# Side-chain replacements in a minibinder against a TrkA family potassium uptake protein

This site on a TrkA family potassium uptake protein posed a problem of mixed chemistry. Its helices presented leucine, isoleucine and methionine, which favor burial, beside charged residues that are costly to remove from water.

Target sequence: MKRRTFAVIGLGTFGSTVATELARFGNPVMGIDIDEKIVGRYADVLSEAVIADGRDELALREAGVGNYDVALVAIGEDLEANILCSMSVKMLGVKTIWVKALSKTHHRILSKIGADRIVLPEQEVGQHIAQMLHNPLVRDYVSLGNGFHVVDLTVPEPLEGRAVGEVKLLSGYDLRALGAMREGEFLSCESGELELKTGDKLLVLGRRADLRRFGDDLLDEA

Starting 64-residue binder: SEDELIELLSEVFGISPDFIRKILNFFAPMSDEDDEDDVIDQLATILSLLYFDKNFGDDFFDDD

The two are predicted to dock like this:
């Protein structure tokens, strides 16, 4: 599998988290920030750490951004700087460009500039947290696209003693049990015979609406 | 002239002339074979979106 190289521009909380995780995965990562202290903090963690103003196309070119396979523009405080950096990265010929957007309107501008992926991490996390606050049985989820999700559901007392197959996830909700976590161990749901215990973390795959309906039905019974 | 147009757009939209020029320059080289109207349409769209964002959105979200 081909290893890709990454340039991360803007090393605030979001950018530095992405950069350090990519480096932990064994990828070559160059981090860029205008703040010398921030760059210094990551100099030993990243393959390269460079002080440069993301608004300055010449500085980005001289840092070698155009030689990288993927760029993340993670400038989070200055709309103009984010847009200018995104345009510069595109003009430098980087093939894959991800940008942290500051608003929905900013997202539309970045699409016209030609960003390949645009993320709004605060909105995405906020929507996720609202779901968990709304239904206390629902923990963590992963979006798979096209409306499909995997959620971590806490098994409530009314389900204790039932086999996972008896909950009728598929026939009643078009949902699939992928497995369960109990006391730090993964338990298979493959046979449908796993006896559920209060507090089990049941992993369930399905569409958001079906997951919500099932979760709401569980909450009503608990 | 181009400079006069940029200054006018700067006044109308409240966006710096340098930023407007950089947006214009970004789309102009990509369109040597493209219609000049397309470059102008892209600039107008982006300026309108920036104006809308400035006047109707809170685009500042700081964390520590």

All structures and outcomes came from computational prediction, and no binding was measured.

Initially, binder F19, K22 and F26 in helix 2 lay along the target helix bearing E80 to M91. Binder T45, L49, L50 and D53 in helix 3 faced target L79 and the stretch from S103 to K112. Each design introduced replacements into the best binder so far, termed the baseline, and only improvements were carried forward.

## T to N at position 45, I to L at position 46

The binder carrying N45 and L46 was predicted to underperform the baseline. T45 had rested against target K112, while I46 had grazed target I109 and K112. The variant could not be placed reliably, leaving the cause unresolved.

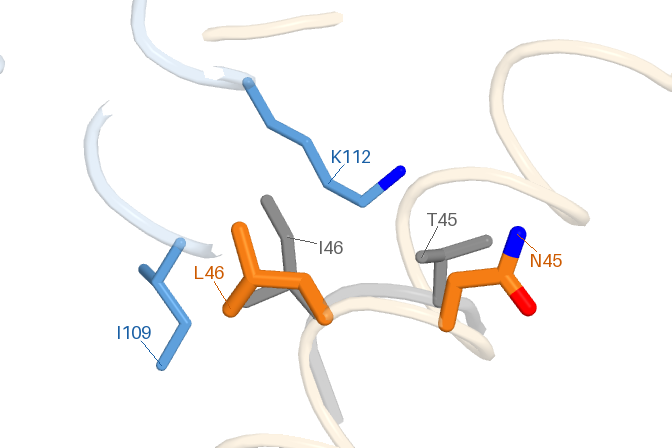
Replacements at positions 45 (T to N) and 46 (I to L), old side chains gray and new orange, with target I109 and K112 blue. These views use one predicted model apiece and draw its polar contacts as dashes; some don't hold up in repeat predictions, and the text doesn't count them.

## F to H at position 19, L to M at position 49

When H19 and M49 were modeled, the complex was destabilized and its geometry uncertain. F19 had covered target E80, I83 and L84, and L49 had met target T105, R108 and I109. Polar histidine or flexible methionine may have fitted these surfaces less well.

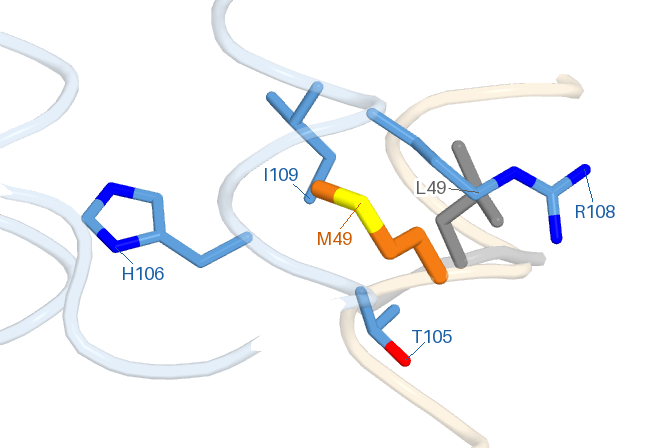
L to M at position 49, overlaid on the earlier pose, with target T105, H106, R108 and I109.

## F to Y at position 19, L to M at position 49

Next to the baseline, the Y19 and M49 variant was predicted to bind worse. No dependable arrangement emerged, although tyrosine preserved the aromatic ring. Because M49 recurred, the added hydroxyl could not be singled out.

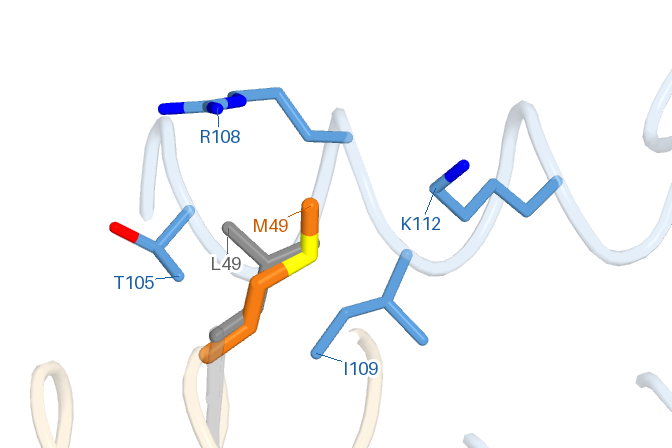
L to M at position 49, with target T105, R108, I109 and K112.

## K to E at position 22, F to M at position 26, F to L at position 60

With E22, M26 and L60, the binder was expected to grip far more loosely. K22 had touched target L84, and F26 had spanned target M87, K90, M91 and I113, whereas loop residue F60 lacked a steady partner. Losing the F26 ring plausibly mattered, but the new contacts were indeterminate.

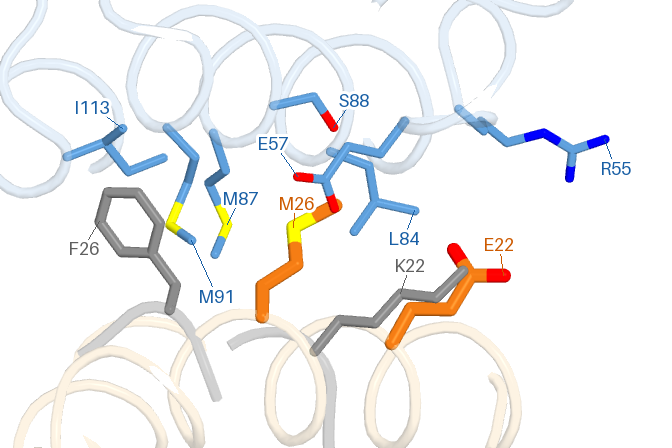
K to E at position 22 and F to M at position 26, with target residues including E57, L84, M87 and M91.

## F to L at position 19, T to D at position 45

Predicted binding strength with L19 and D45 seemed level with the baseline. L19 kept the partners of phenylalanine, and D45 added a salt bridge to target K112. Binder S16 also gained hydrogen bonds to target E80, and binder K22 paired with target E57, without net benefit.

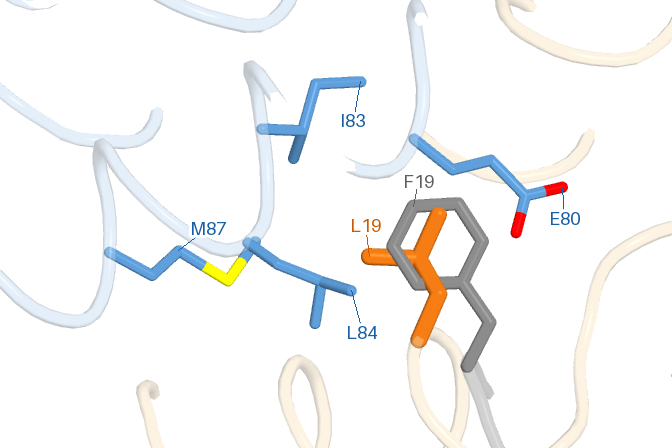
F to L at position 19, with target E80, I83, L84 and M87.

## T to Y at position 45, L to W at position 50

The design carrying Y45 and W50 fell short of the baseline in predicted binding. T45 had adjoined target K112, and L50 had nestled against target L79 and I109. The larger rings may have crowded helix 3 away, though no reliable structure showed this.

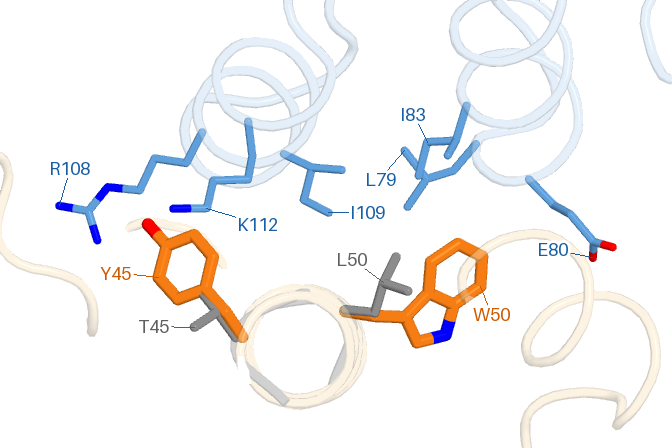
T to Y at position 45 and L to W at position 50, with target residues including L79, I109 and K112.

## F to W at position 27, L to R at position 50, F to I at position 52

Modeling W27, R50 and I52 greatly destabilized the complex and left its arrangement undefined. F27 and F52 had only brushed target K112 and T105, respectively. The likelier cost was a charge at position 50, facing nonpolar target L79 and I109.

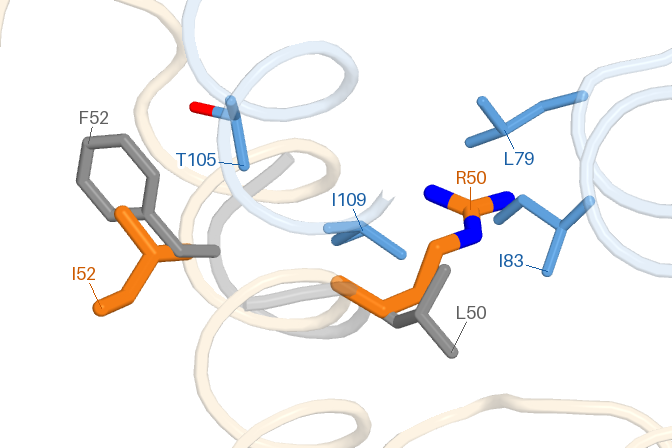
L to R at position 50 and F to I at position 52, with target L79, I83, T105 and I109.

## D to N at position 35, D to I at position 53

The N35 and I53 variant was predicted to bind better and became the baseline. D53 had hydrogen-bonded to target S103 and touched T105; I53 gave up that bond and lay against target L79 and T105. Loop position 35 made no steady contact in either form, suggesting that nonpolar burial at position 53 outweighed the lost bond.

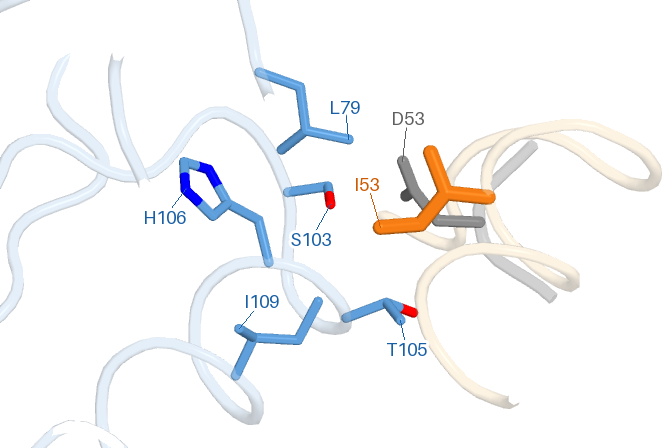
D to I at position 53, with target L79, S103, T105, H106 and I109.

## F to L at position 19, E to M at position 36

Once L19 and M36 were introduced, the computed grip loosened. L19 retained target E80, I83 and L84, position 36 in helix 3 stayed unengaged, and binder S16 gained a hydrogen bond to target E80. These contacts did not explain the decline, although leucine may have covered the patch less fully.

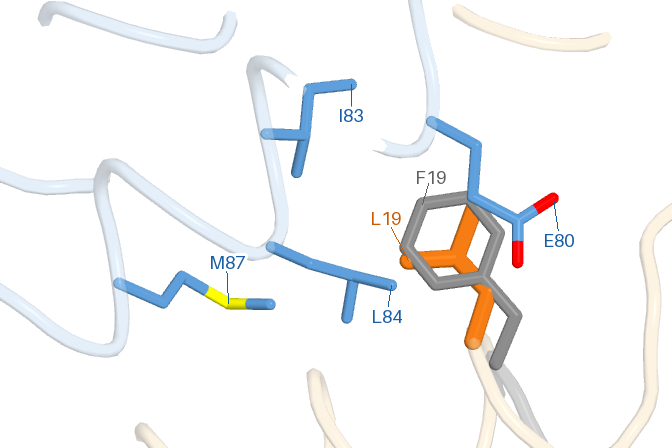
F to L at position 19, beside target E80, I83, L84 and M87.

## S to R at position 16, A to K at position 28, P to A at position 29

Predicted binding strength with R16, K28 and A29 was far higher, and all three entered the baseline. Loop residue S16 had scarcely reached target E80, whereas the longer, cationic R16 formed a salt bridge with it. Position 28 remained unengaged, A29 now grazed target M91, and binder M30 settled against that methionine. Both the ion pair and the removal of a helix-disrupting proline could have contributed.

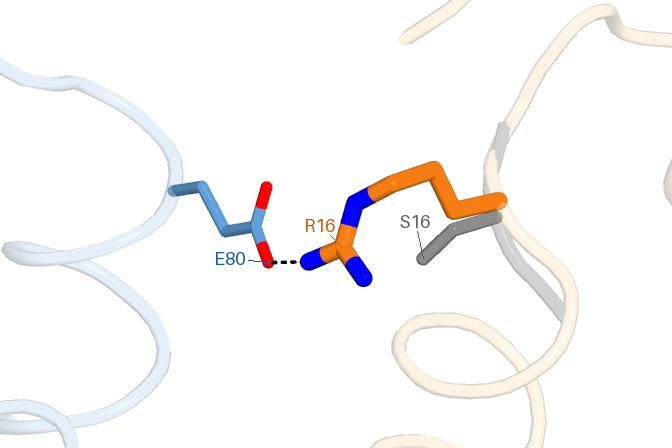
S to R at position 16, with target E80.

## I to V at position 15, F to V at position 52

The binder carrying V15 and V52 roughly matched the baseline in predicted binding. Loop position 15 still lacked a partner, and position 52 still skimmed target T105, suggesting that both were peripheral. Binder F61 gained contact with target R108, while binder L50 lost target L79.

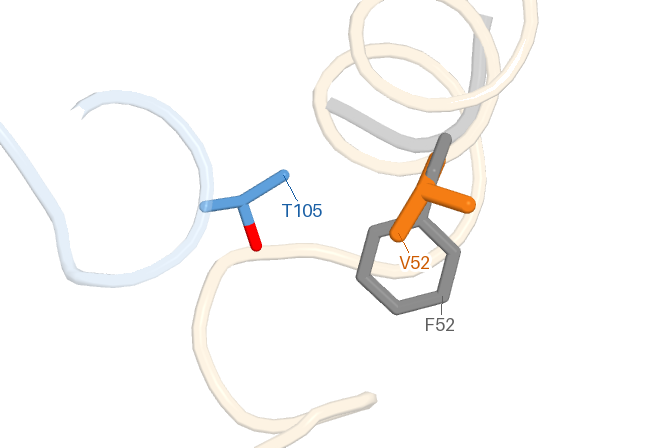
F to V at position 52, with target T105.

## F to L at position 26, I to Y at position 46, I to L at position 53

When L26, Y46 and L53 were modeled, the complex was strongly destabilized, with no trustworthy placement. Three packing residues had changed together: F26 around target M87, I46 against target I109 and K112, and I53 against target L79 and T105. Shape probably mattered as well as hydrophobicity.

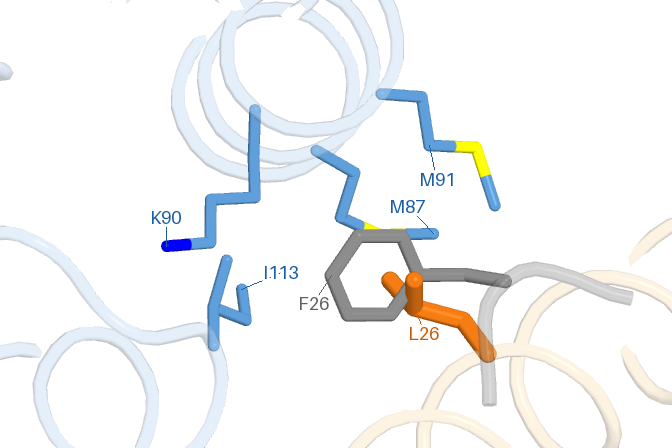
F to L at position 26, with target M87, K90, M91 and I113.

## F to M at position 19, F to Q at position 26, D to R at position 62

Relative to the baseline, the M19, Q26 and R62 variant was predicted to bind far worse. Its contacts could not be assigned. Loop residue D62 had only brushed target K104, so removing both rings from the target's nonpolar surface was the more plausible cause.

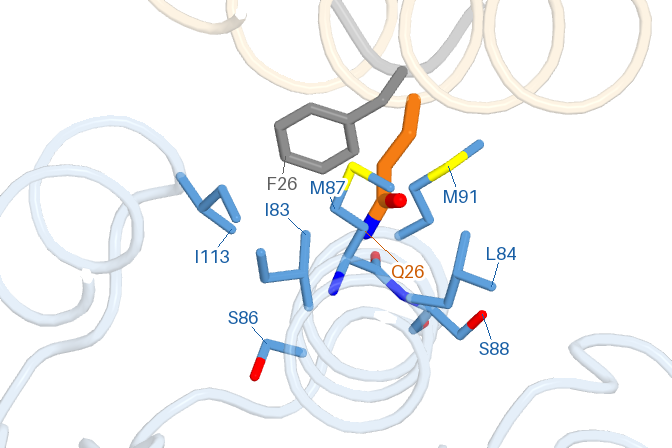
F to Q at position 26, overlaid on the earlier pose, with target residues including M87, M91 and I113.

## F to V at position 52, D to N at position 62

With V52 and N62, the binder was expected to grip about as tightly as the baseline. The positions kept their marginal contacts with target T105 and K104, respectively, consistent with minor roles. Binder M30 additionally reached target K90.

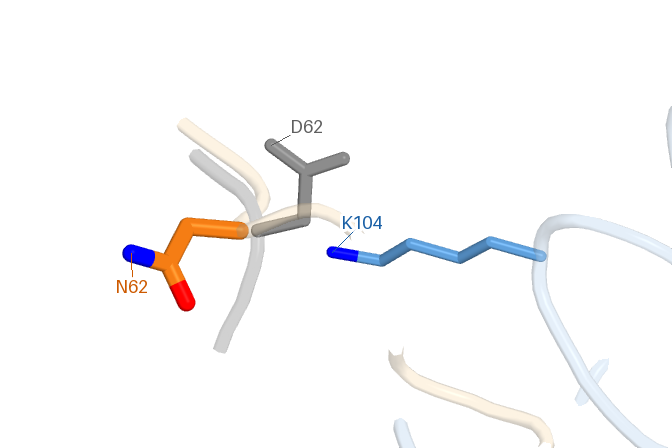
D to N at position 62, with target K104.

## V to K at position 12, T to D at position 45

Computed binding strength with K12 and D45 was higher, making this the baseline. Position 12 in helix 1 stayed off the interface. T45 had by now only grazed target K112, whereas D45 lay against it and formed a salt bridge, and binder L49 also reached it. Charge pairing probably helped, and its earlier benefit may have been offset by L19.

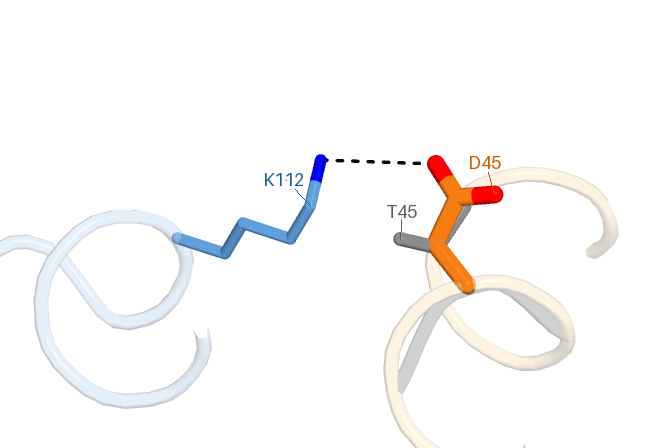
T to D at position 45, with target K112.

## A to T at position 29, F to I at position 61

The design carrying T29 and I61 was predicted to perform much like the baseline. T29 met target M91 more fully than alanine had. I61 kept a faint contact with target K104 but lost those with Q123 and Q127. Neither replacement was retained.

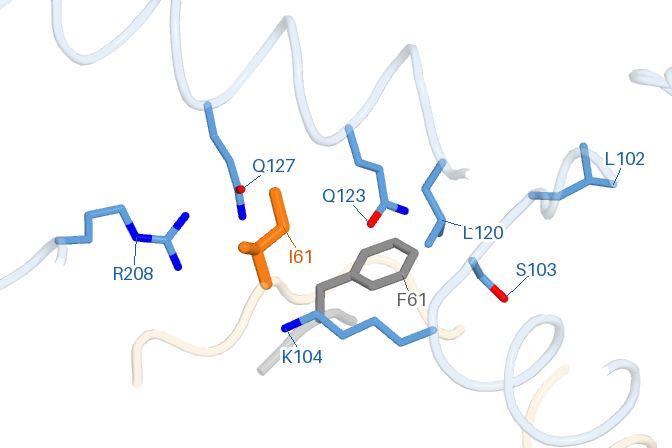
F to I at position 61, with target residues including K104, Q123 and Q127.

## R to Y at position 16, F to M at position 26, M to F at position 30

Modeling Y16, M26 and F30 markedly destabilized the complex. Y16 lost the salt bridge to target E80, M26 lost target K90, and F30 kept target K90 and M91. Binder I46 also left target I109. A new salt bridge from binder K54 to target E80 apparently did not compensate.

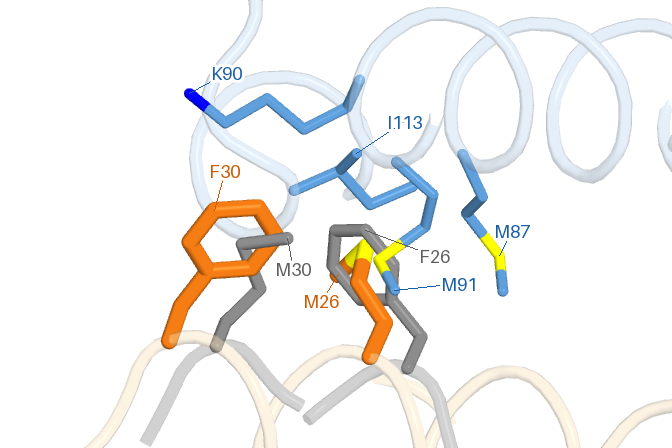
F to M at position 26 and M to F at position 30, with target M87, K90, M91 and I113.

## The resulting binder

The best design carried K12, R16, K28, A29, N35, D45 and I53. It was predicted to bind far better than the starting binder, through a confidently modeled interface.

Final sequence: SEDELIELLSEKFGIRPDFIRKILNFFKAMSDEDNEDDVIDQLADILSLLYFIKNFGDDFFDDD

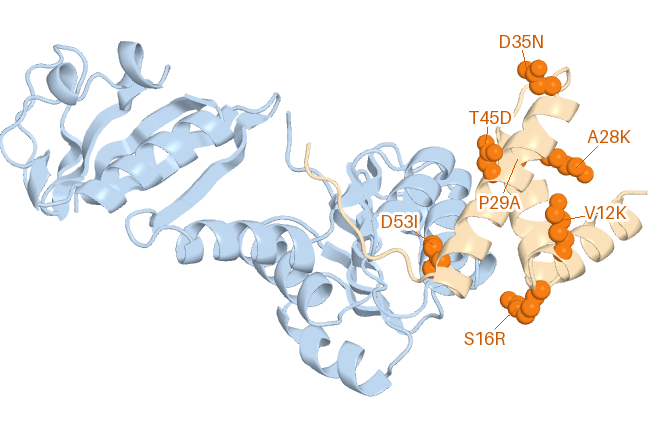
The final complex, with the target pale blue, the binder pale orange and replaced side chains as orange spheres.

The predictions favored a nonpolar center flanked by complementary charges. In binder helix 2, F19, K22, I23, F26 and M30 covered the target surface around L84, M87 and M91, with phenylalanine preferred at positions 19 and 26. In helix 3, aliphatic I46, L49, L50 and I53 covered target L79, T105 and I109. At the edges, a long cation at binder position 16 suited target E80, and a carboxylate at position 45 suited target K112.

The predictions disfavored designs that replaced F26, put polar groups at position 19, or introduced large rings at positions 45, 46 or 50 or a charge at 50. Because every design combined replacements, these individual preferences remained inferences.